The target was a CYTH domain-containing protein from Eubacteriales.

Target sequence: MLEVELKASLVNLSTDQIRDSAEKIGFQVKKRLREIDMYFNGNERDFRDTDEALRLRSCQDLSNGGPAQVFITYKGPKQDKVSSTRTEFETSVGELFTMRKLLEALGYQPMYSVDKTRTELCSGQITLCLDCVEGLGNYLELEILAESEVQRDSAVQKLLSLLDLLQVPRDNMTRKSYLELLYFPER

Starting nanobody, numbered sequentially along the chain: QVQLVESGGGLVQAGGSLRLSCAASGYTSDNFIIGWFRQAPGKEREGVAAMRWSSDDPLYADSVKGRFTISRDKGKNTVYLQMDSLKPEDTATYYCAALDIGNPDDFDFHWGQGTQVTVSS

Backbone model:
Amino acid sequence: MLEVELKASLVNLSTDQIRDSAEKIGFQVKKRLREIDMYFNGNERDFRDTDEALRLRSCQDLSNGGPAQVFITYKGPKQDKVSSTRTEFETSVGELFTMRKLLEALGYQPMYSVDKTRTELCSGQITLCLDCVEGLGNYLELEILAESEVQRDSAVQKLLSLLDLLQVPRDNMTRKSYLELLYFPER
Amino acid sequence: QVQLVESGGGLVQAGGSLRLSCAASGYTSDNFIIGWFRQAPGKEREGVAAMRWSSDDPLYADSVKGRFTISRDKGKNTVYLQMDSLKPEDTATYYCAALDIGNPDDFDFHWGQGTQVTVSS
């Protein structure tokens, strides 16, 4: 499974206007979420050097008020110079505390956290996220999950064209994760 | 297969008007976005106007709001771009483009061949 993703800063842009524009072209708000991530470094390799990520995510649906869901995610290195496309493996876990202790017992060290509030809009297989990230501000992500690498370049172009329709300047794009933006701005 | 054919480009003096047409065929549903992009020499391609085929609530780039109007005729499967109060900076190749957001096998915009609009001072 391949996550094809573009990320852009919304500095000096109206998030409300971007949401309205996205709705005009067929996106619908599906979820409002609070996502609190704990990132782990590797035990035998430094994920900062290898451009990898391992995280536990607590995800609270703010619209429904239900219990938080917990996920474990591995992200591989970025695969191209335009997008934030990475190999991604993610599954749910039943209990955050036990999974954290399991990782620590295997030598993985919890090091960083990212706290964001996310409005998630969907249209078909495309997800648009409007994020407010503690310590960074407002960002947009456009995402498609692709099953094969053959489709990656076309998916990137689709997302770029959608970004252009939403009038988000390409100069606002970044390949850096929120983790990198918060903790490794020089890399 | 999806096909988009643009027409209506040309040379016009500043302050003038043109109407672009794009004939669309080959779609299997009415759940798609259709609209116009443009690319001037040496610049990145940019969005101009778009709408859902099923909706009358179009989206415009700020640079063309109030001057350009997108519309469609479902009976002719055609989308139009009425361009009024044209400026030299509107000079570009204009592309009709469509995207079926709901089709999981449709991973890219479908593009027309483009039509040239030149606005002289």
């Amino acid at each position: 499974m391949l996550e094809v993703e573009l990320k852009a800063s919304l500095v000096n842009l109206s998030t409300d206007q971007i949401r309205d524009s996205a709705e005009k072209i067929g996106f619908q708000v599906k979820k409002r979420l609070r996502e609190i991530d704990m990132y782990f470094n590797g035990n035998e390799r430094d994920f900062r050097d290898t451009d990898e990520a391992l995280r536990l995510r607590s995800c609270q649906d703010l619209s429904n008020g239900g219990p938080a869901q917990v996920f474990i995610t591995y992200k591989g290195p970025k695969q191209d110079k335009v997008s934030s496309t990475r190999t991604e493996f993610e599954t749910s876990v039943g209990e955050l505390f036990t999974m954290r202790k399991l990782l620590e017992a295997l030598g993985y060290q919890p090091m960083y956290s990212v706290d964001k509030t996310r409005t998630e809009l969907c249209s078909g297989q495309i997800t648009l996220c409007l994020d407010c990230v503690e310590g960074l501000g407002n960002y947009l992500e456009l995402e498609i999950l692709a099953e094969s690498e053959v489709q990656r370049d076309s998916a990137v172009q689709k997302l770029l064209s959608l970004l252009d329709l939403l009038q988000v300047p390409r100069d606002n794009m970044t390949r850096k994760s929120y983790l990198e933006l918060l903790y490794f701005p020089e890399r | 297969q999806v096909q988009l054919v643009e027409s209506g480009g040309g040379l016009v003096q500043a302050g003038g008007s043109l109407r672009l047409s794009c004939a669309a065929s080959g779609y299997t549903s009415d759940n798609f976005i259709i609209g116009w992009f443009r690319q001037a020499p040496g610049k990145e391609r940019e969005g101009v106007a778009a709408m859902r085929w099923s909706s009358d609530d179009p989206l415009y780039a700020d640079s063309v709001k109030g001057r350009f109007t997108i519309s469609r005729d479902k009976g002719k499967n055609t989308v139009y771009l009425q361009m009024d109060s044209l400026k030299p900076e509107d000079t570009a190749t204009y592309y009709c483009a469509a995207l079926d957001i709901g089709n999981p096998d449709d991973f890219d915009f479908h593009w027309g061949q483009g039509t040239q609009v030149t606005v002289s001072s």

All structures and binding outcomes described here were computed by a model, and none was measured.

## Candidate 1: F109P

The replacement F109P, in CDR3, was predicted to strengthen binding. Phenylalanine had lain along a target helix, against K158, S161, L162 and L165, whereas proline reached only Q157 and K158. Binder D100 gained a backbone hydrogen bond to target K158, so the rigid proline may have helped by shaping the loop. This candidate became the parent sequence.

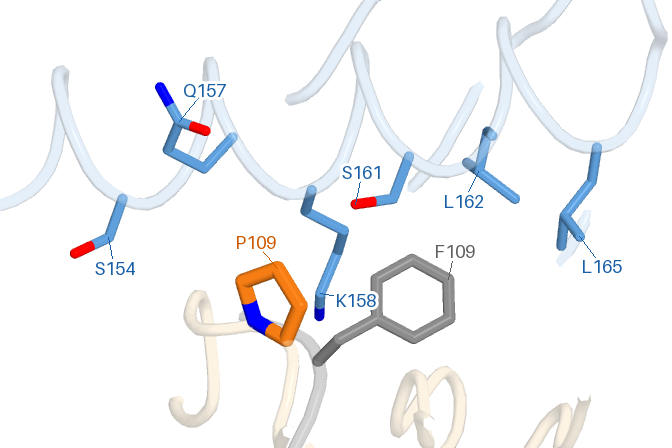
F109P beside target Q157, K158, S161 and L165, with the old side chain gray, the new one orange and target residues blue. In every panel, a dashed line is a polar contact in that particular model; the text follows the consensus of the predictions, so the two can differ.

## Candidate 2: D57G, D105R, F107L

Together, D57G in CDR2 and D105R and F107L in CDR3 were predicted to be tolerated, without benefit. Arginine formed a salt bridge with target E147, but glycine gave up most contact with target K24. Leucine kept target I144, A146 and Q151 while losing L145, S154 and A155. Gains and losses may have cancelled, and the parent sequence was retained.

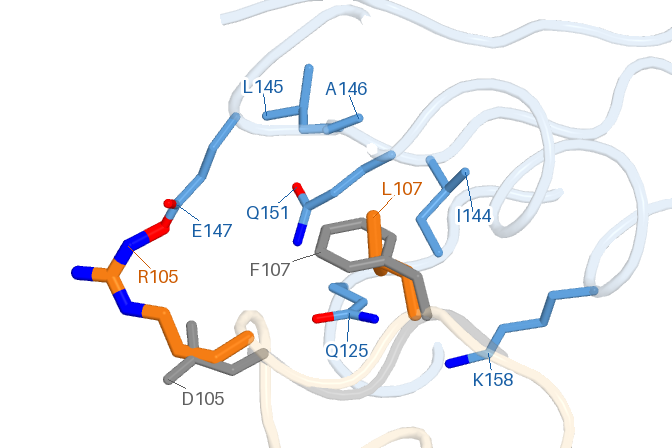
F107L and D105R with target I144, A146, E147 and Q151.

## Candidate 3: R52E, L99W, F107Y

Combining R52E in CDR2 with L99W and F107Y in CDR3 made the nanobody far less likely to bind, by the model. Glutamate lost the arginine's packing against target I25 and G26. Tryptophan exchanged target L162 for K158 and L165, and tyrosine lost target I144, L145 and A155. Poorer hydrophobic packing was a plausible cause, though no single replacement could be blamed.

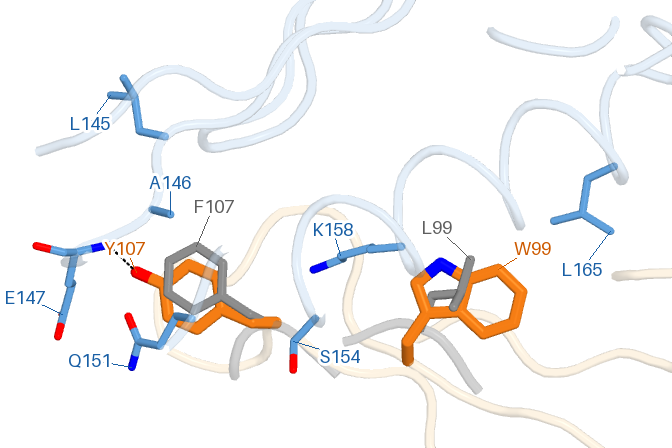
F107Y and L99W with target L145, A146, Q151, K158 and L165.

## Candidate 4: R52H, F107L, P109T

R52H in CDR2, with F107L and P109T in CDR3, was predicted to be advantageous. Histidine preserved the contacts with target I25 and G26, leucine occupied a smaller patch at target I144, A146 and Q151, and threonine only grazed the nearby helix. The benefit may have arisen elsewhere, since binder I101 gained a hydrogen bond between its backbone and that of target Q125, and met target I126. All three replacements entered the parent sequence.

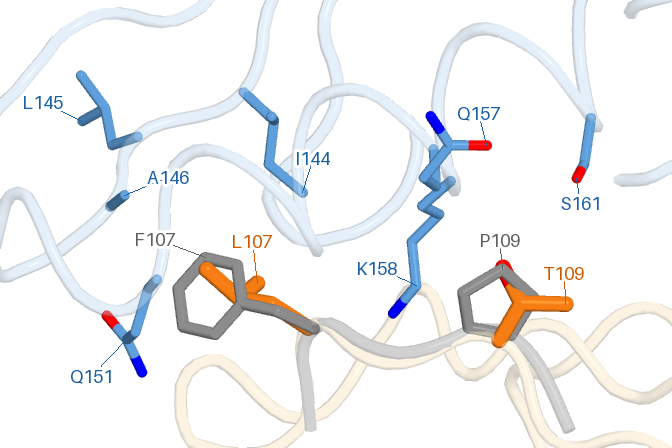
F107L and P109T with target I144, A146, Q151, Q157 and K158.

## Candidate 5: I101L

With I101L in CDR3, the nanobody was about as likely to bind as before, by the model. Side-chain contact moved from target I126 to S123, while the backbone pairing with target Q125 survived. Either aliphatic isomer appeared to suit the position, and the parent sequence stayed unchanged.

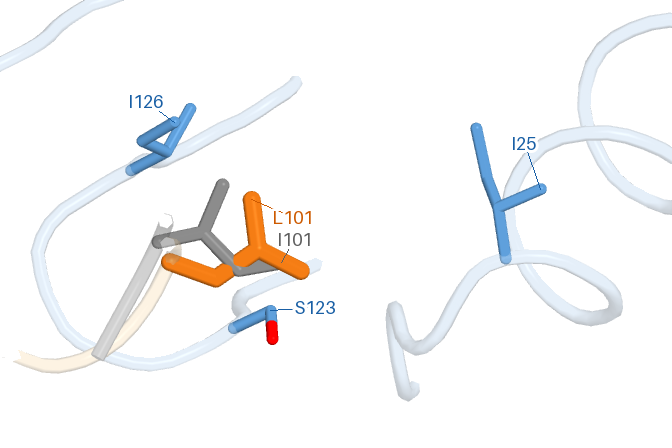
I101L with target I25, S123 and I126.

## Candidate 6: L59V

The CDR2 replacement L59V was expected neither to help nor to hurt. Valine rested against the same helical residues of the target as leucine, S21, K24 and I25, suggesting that a shorter hydrophobic side chain sufficed. It was not carried forward.

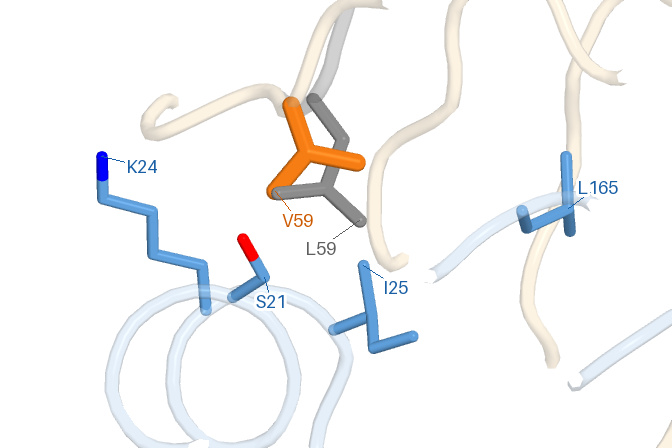
L59V with target S21, K24, I25 and L165.

## Candidate 7: N31T, A50D, L107Y

N31T, A50D and L107Y, one in each CDR, were predicted to weaken binding greatly. Threonine lost a faint contact with target S123 and G124, and tyrosine added target S154 and A155. Aspartate placed a charge against target L165, where alanine had offered a methyl group, and binder I101 lost its backbone bond to target Q125. Stripping water from a carboxylate beside a leucine was a likely cost, although this candidate did not isolate it.

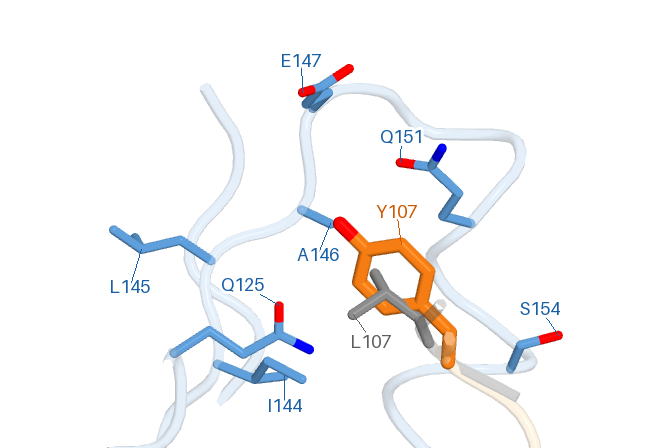
L107Y with target I144, A146, Q151 and S154.

## Candidate 8: I33L

On its own, I33L in CDR1 was predicted to be damaging. Both isomers contacted target I25, so the direct contact did not explain the result. Binder H52 lost target G26, and binder D108 lost its backbone hydrogen bond to target K158, suggesting that the altered branching shifted the fit more widely.

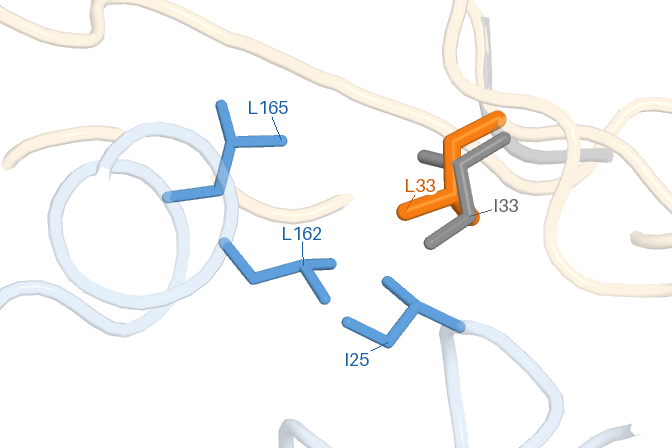
I33L with target I25, L162 and L165.

## Candidate 9: D57S

D57S in CDR2 was predicted to leave binding essentially unchanged. Serine stayed against target K24 but could not form the aspartate's salt bridge. That ion pair apparently contributed little, as is common where water competes for both charges. The parent sequence kept D57.

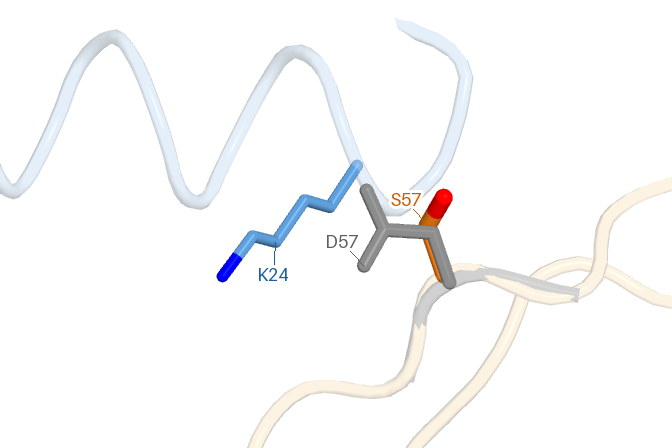
D57S beside target K24.

## Candidate 10: I33V, D57L, L99Y

I33V in CDR1, D57L in CDR2 and L99Y in CDR3 were together expected to hurt severely. Valine still met target I25, and leucine met target K24 without a salt bridge. Tyrosine formed a hydrogen bond to the backbone of target S161 and traded K158 for L165, while binder I101 lost its pairing with target Q125. As in candidate 3, a large ring at binder position 99 may have disturbed CDR3.

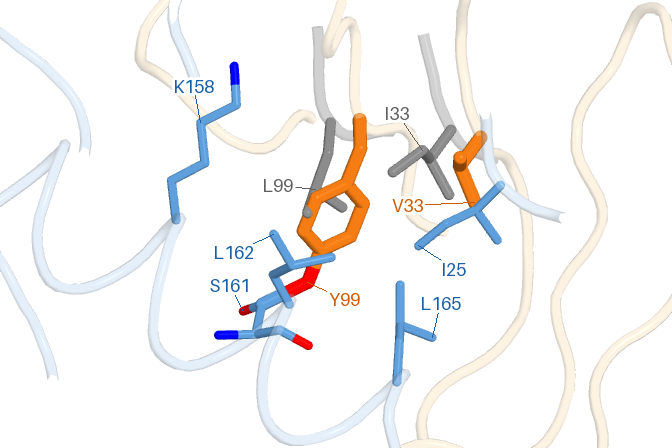
L99Y and I33V with target I25, S161, L162 and L165.

## Candidate 11: I33V, G102L, L107H

A candidate carrying I33V in CDR1 and G102L and L107H in CDR3 was less likely to bind, by the model. Valine retained target I25, and leucine, like glycine, only brushed target G124. Histidine gained a hydrogen bond to target Q151 and contact with S154 and A155, but binder L99 lost target S161. The added contacts may not have repaid a smaller side chain at binder position 33 or the loss of a flexible glycine.

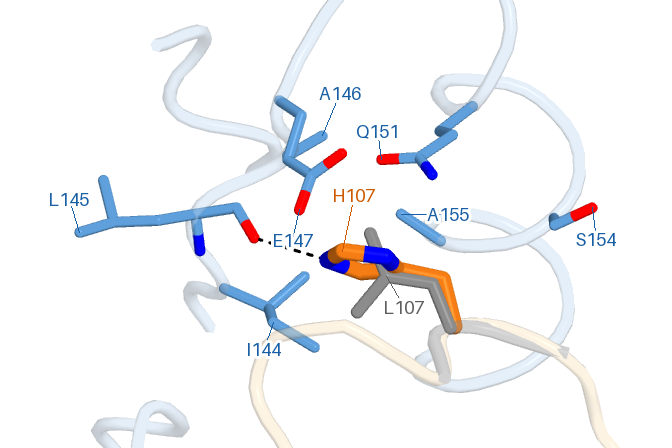
L107H with target I144, A146, Q151, S154 and A155.

## Candidate 12: D57S, L99M, D100Y

D57S in CDR2, joined by L99M and D100Y in CDR3, was predicted to weaken binding. Methionine kept the leucine's contacts with target K158, S161 and L162, and tyrosine kept the backbone hydrogen bond to K158. However, binder I101 no longer paired with target Q125. Because D57S alone had been neutral, the CDR3 replacements were the likelier cause.

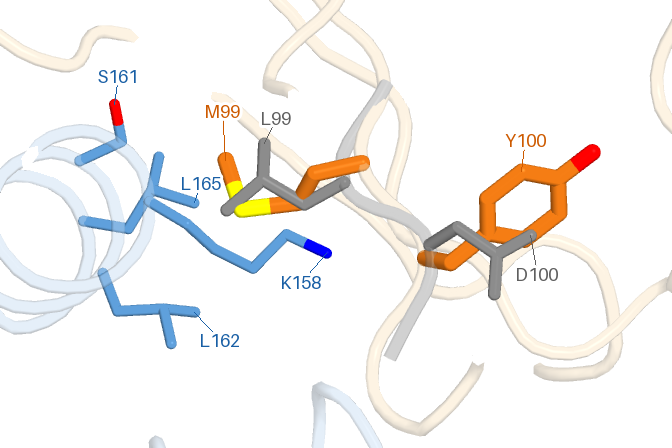
L99M and D100Y with target K158, S161, L162 and L165.

## Candidate 13: A50V

The single CDR2 replacement A50V was predicted to be highly damaging. Valine contacted target L165 as alanine had, but binder F37 lost target S161, and the backbone bonds from binder I101 to target Q125 and from binder D108 to target K158 disappeared. Taken with A50D in candidate 7, this suggested little room for anything larger than alanine, whatever its polarity.

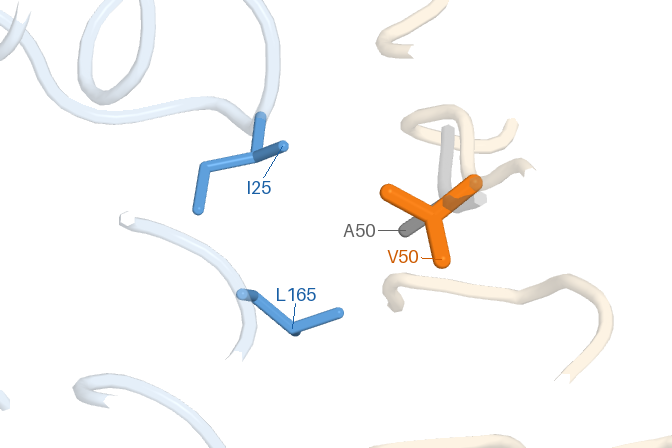
A50V with target I25 and L165.

## Candidate 14: F32I, I101L, D108R

F32I in CDR1, with I101L and D108R in CDR3, made the nanobody more likely to bind, by the model. Binder position 32 had no persistent target contact in either form. Leucine kept target Q125 and I126 and also reached the hydrophobic F27. Arginine gave up the aspartate's hydrogen bonds to target S154 and K158, but new ones linked binder D106 to target Q125 and binder T109 to target S161. Since I101L alone had been neutral, the gain probably required at least one of its partners. This candidate became the parent sequence.

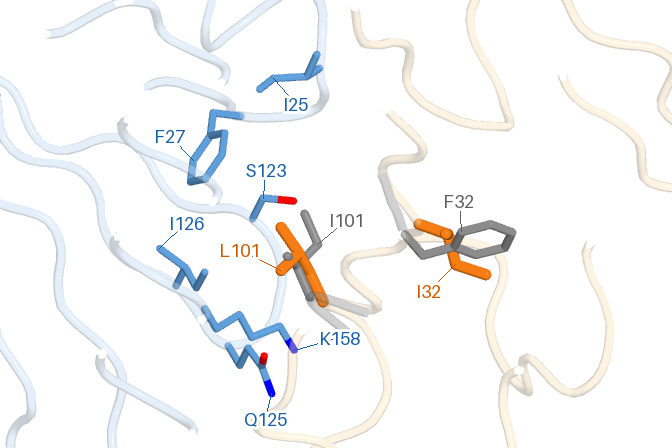
I101L and F32I with target F27, S123, Q125 and I126.

## Candidate 15: D57E, L101Y, L107V

The combination of D57E in CDR2 with L101Y and L107V in CDR3 was expected to hurt. Glutamate lost the salt bridge to target K24, tyrosine added target S123, and valine lost target A146 and a backbone bond to A155, despite new packing against S154 and A155. Binder D105 also came close to the like-charged target E147. The lost backbone bond and this repulsion may both have contributed.

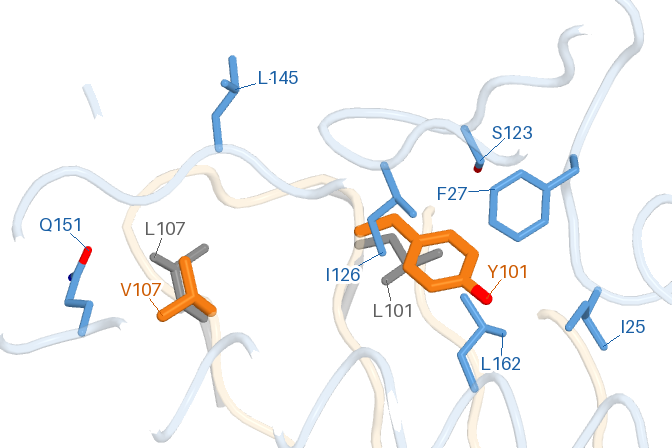
L107V and L101Y with target F27, S123, I126, L145 and Q151.

## Candidate 16: D57T

D57T in CDR2 was predicted to be tolerated, but offered no gain and was not adopted. Threonine lost the salt bridge and nearly all contact with target K24. As with serine, the result implied that the interface depended little on this side chain.

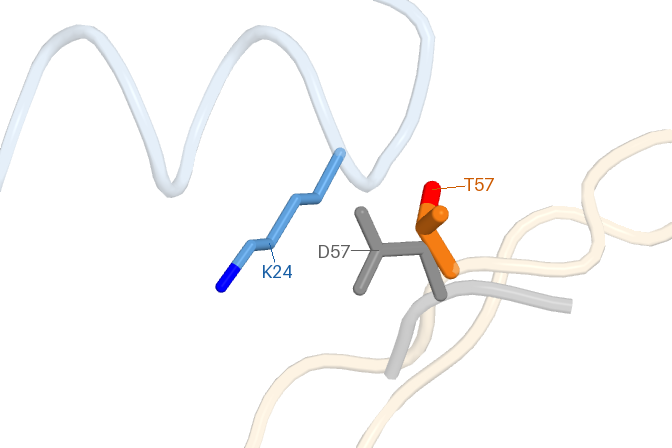
D57T beside target K24.

## Candidate 17: D57E, P104L, T109I

D57E in CDR2, with P104L and T109I in CDR3, was predicted to weaken binding sharply. Glutamate again lacked the salt bridge to target K24, while leucine made fuller contact with target Q125. Isoleucine, having no hydroxyl, lost the hydrogen bond to target S161 and lay against Q157 and K158 instead. Binder D106 lost its backbone bonds to target Q125 and K158, suggesting that removing the proline, the threonine or both had unsettled the loop.

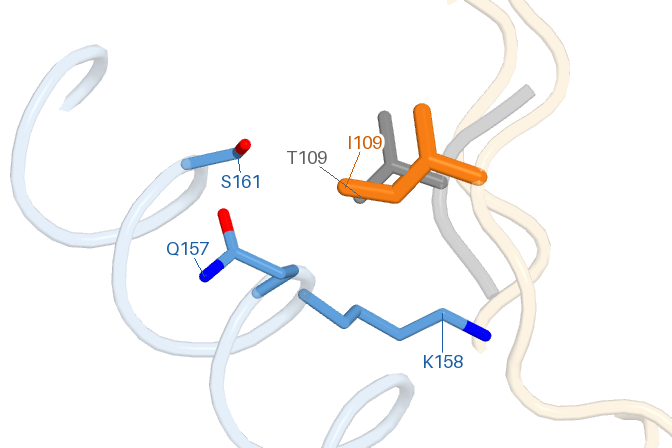
T109I with target Q157, K158 and S161.

## The resulting design and the target's preferences

Candidate 14 was the best overall and was far more likely to bind than the starting nanobody, by the model. It differed from the start by F32I, R52H, I101L, F107L, D108R and F109T, and its interface was predicted with confidence.

Final sequence: QVQLVESGGGLVQAGGSLRLSCAASGYTSDNIIIGWFRQAPGKEREGVAAMHWSSDDPLYADSVKGRFTISRDKGKNTVYLQMDSLKPEDTATYYCAALDLGNPDDLRTHWGQGTQVTVSS

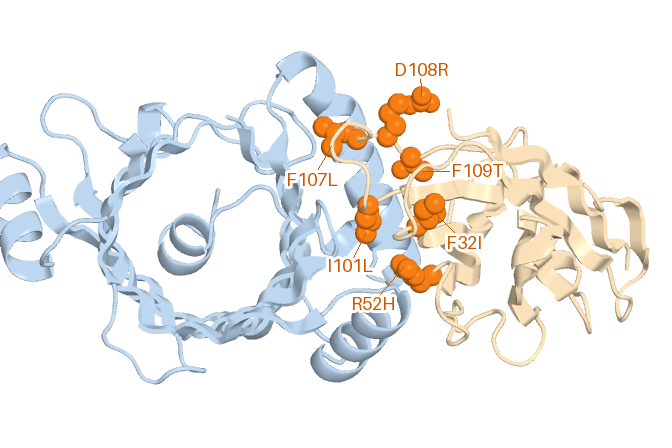
The whole final complex, with the target pale blue, the binder pale orange and side chains that differ from the start as orange spheres.

The predictions favored a binder that met the target helices with closely fitting hydrophobic side chains. Binder I33 and L59 lay against target I25, binder F37 and A50 against target L165, and binder L99 against target K158, S161 and L162. Single replacements gave the clearest guidance: binder position 50 favored the small alanine, position 33 preferred isoleucine to leucine, position 59 accepted leucine or valine, and position 57 did not need its charge. At binder position 52, arginine and histidine both maintained contact with target I25.

In CDR3, the predictions favored moderate bulk supported by hydrogen bonds. Binder L101 covered target F27 and I126, binder L107 covered target I144, A146 and Q151, and the loop backbone bonded to target Q125, A155 and K158, while binder T109 bonded to target S161.

The changes to avoid were chiefly a larger side chain at binder position 50 and anything that broke the backbone pairing with target Q125, a loss seen only in candidates predicted to bind less well. Aromatic residues at binder position 99 and tyrosine or histidine at 107 also appeared unfavorable, though they were tested only in combinations. Extra side-chain contact did not reliably improve predicted binding, and preserving the fit of the surrounding loops appeared to matter more.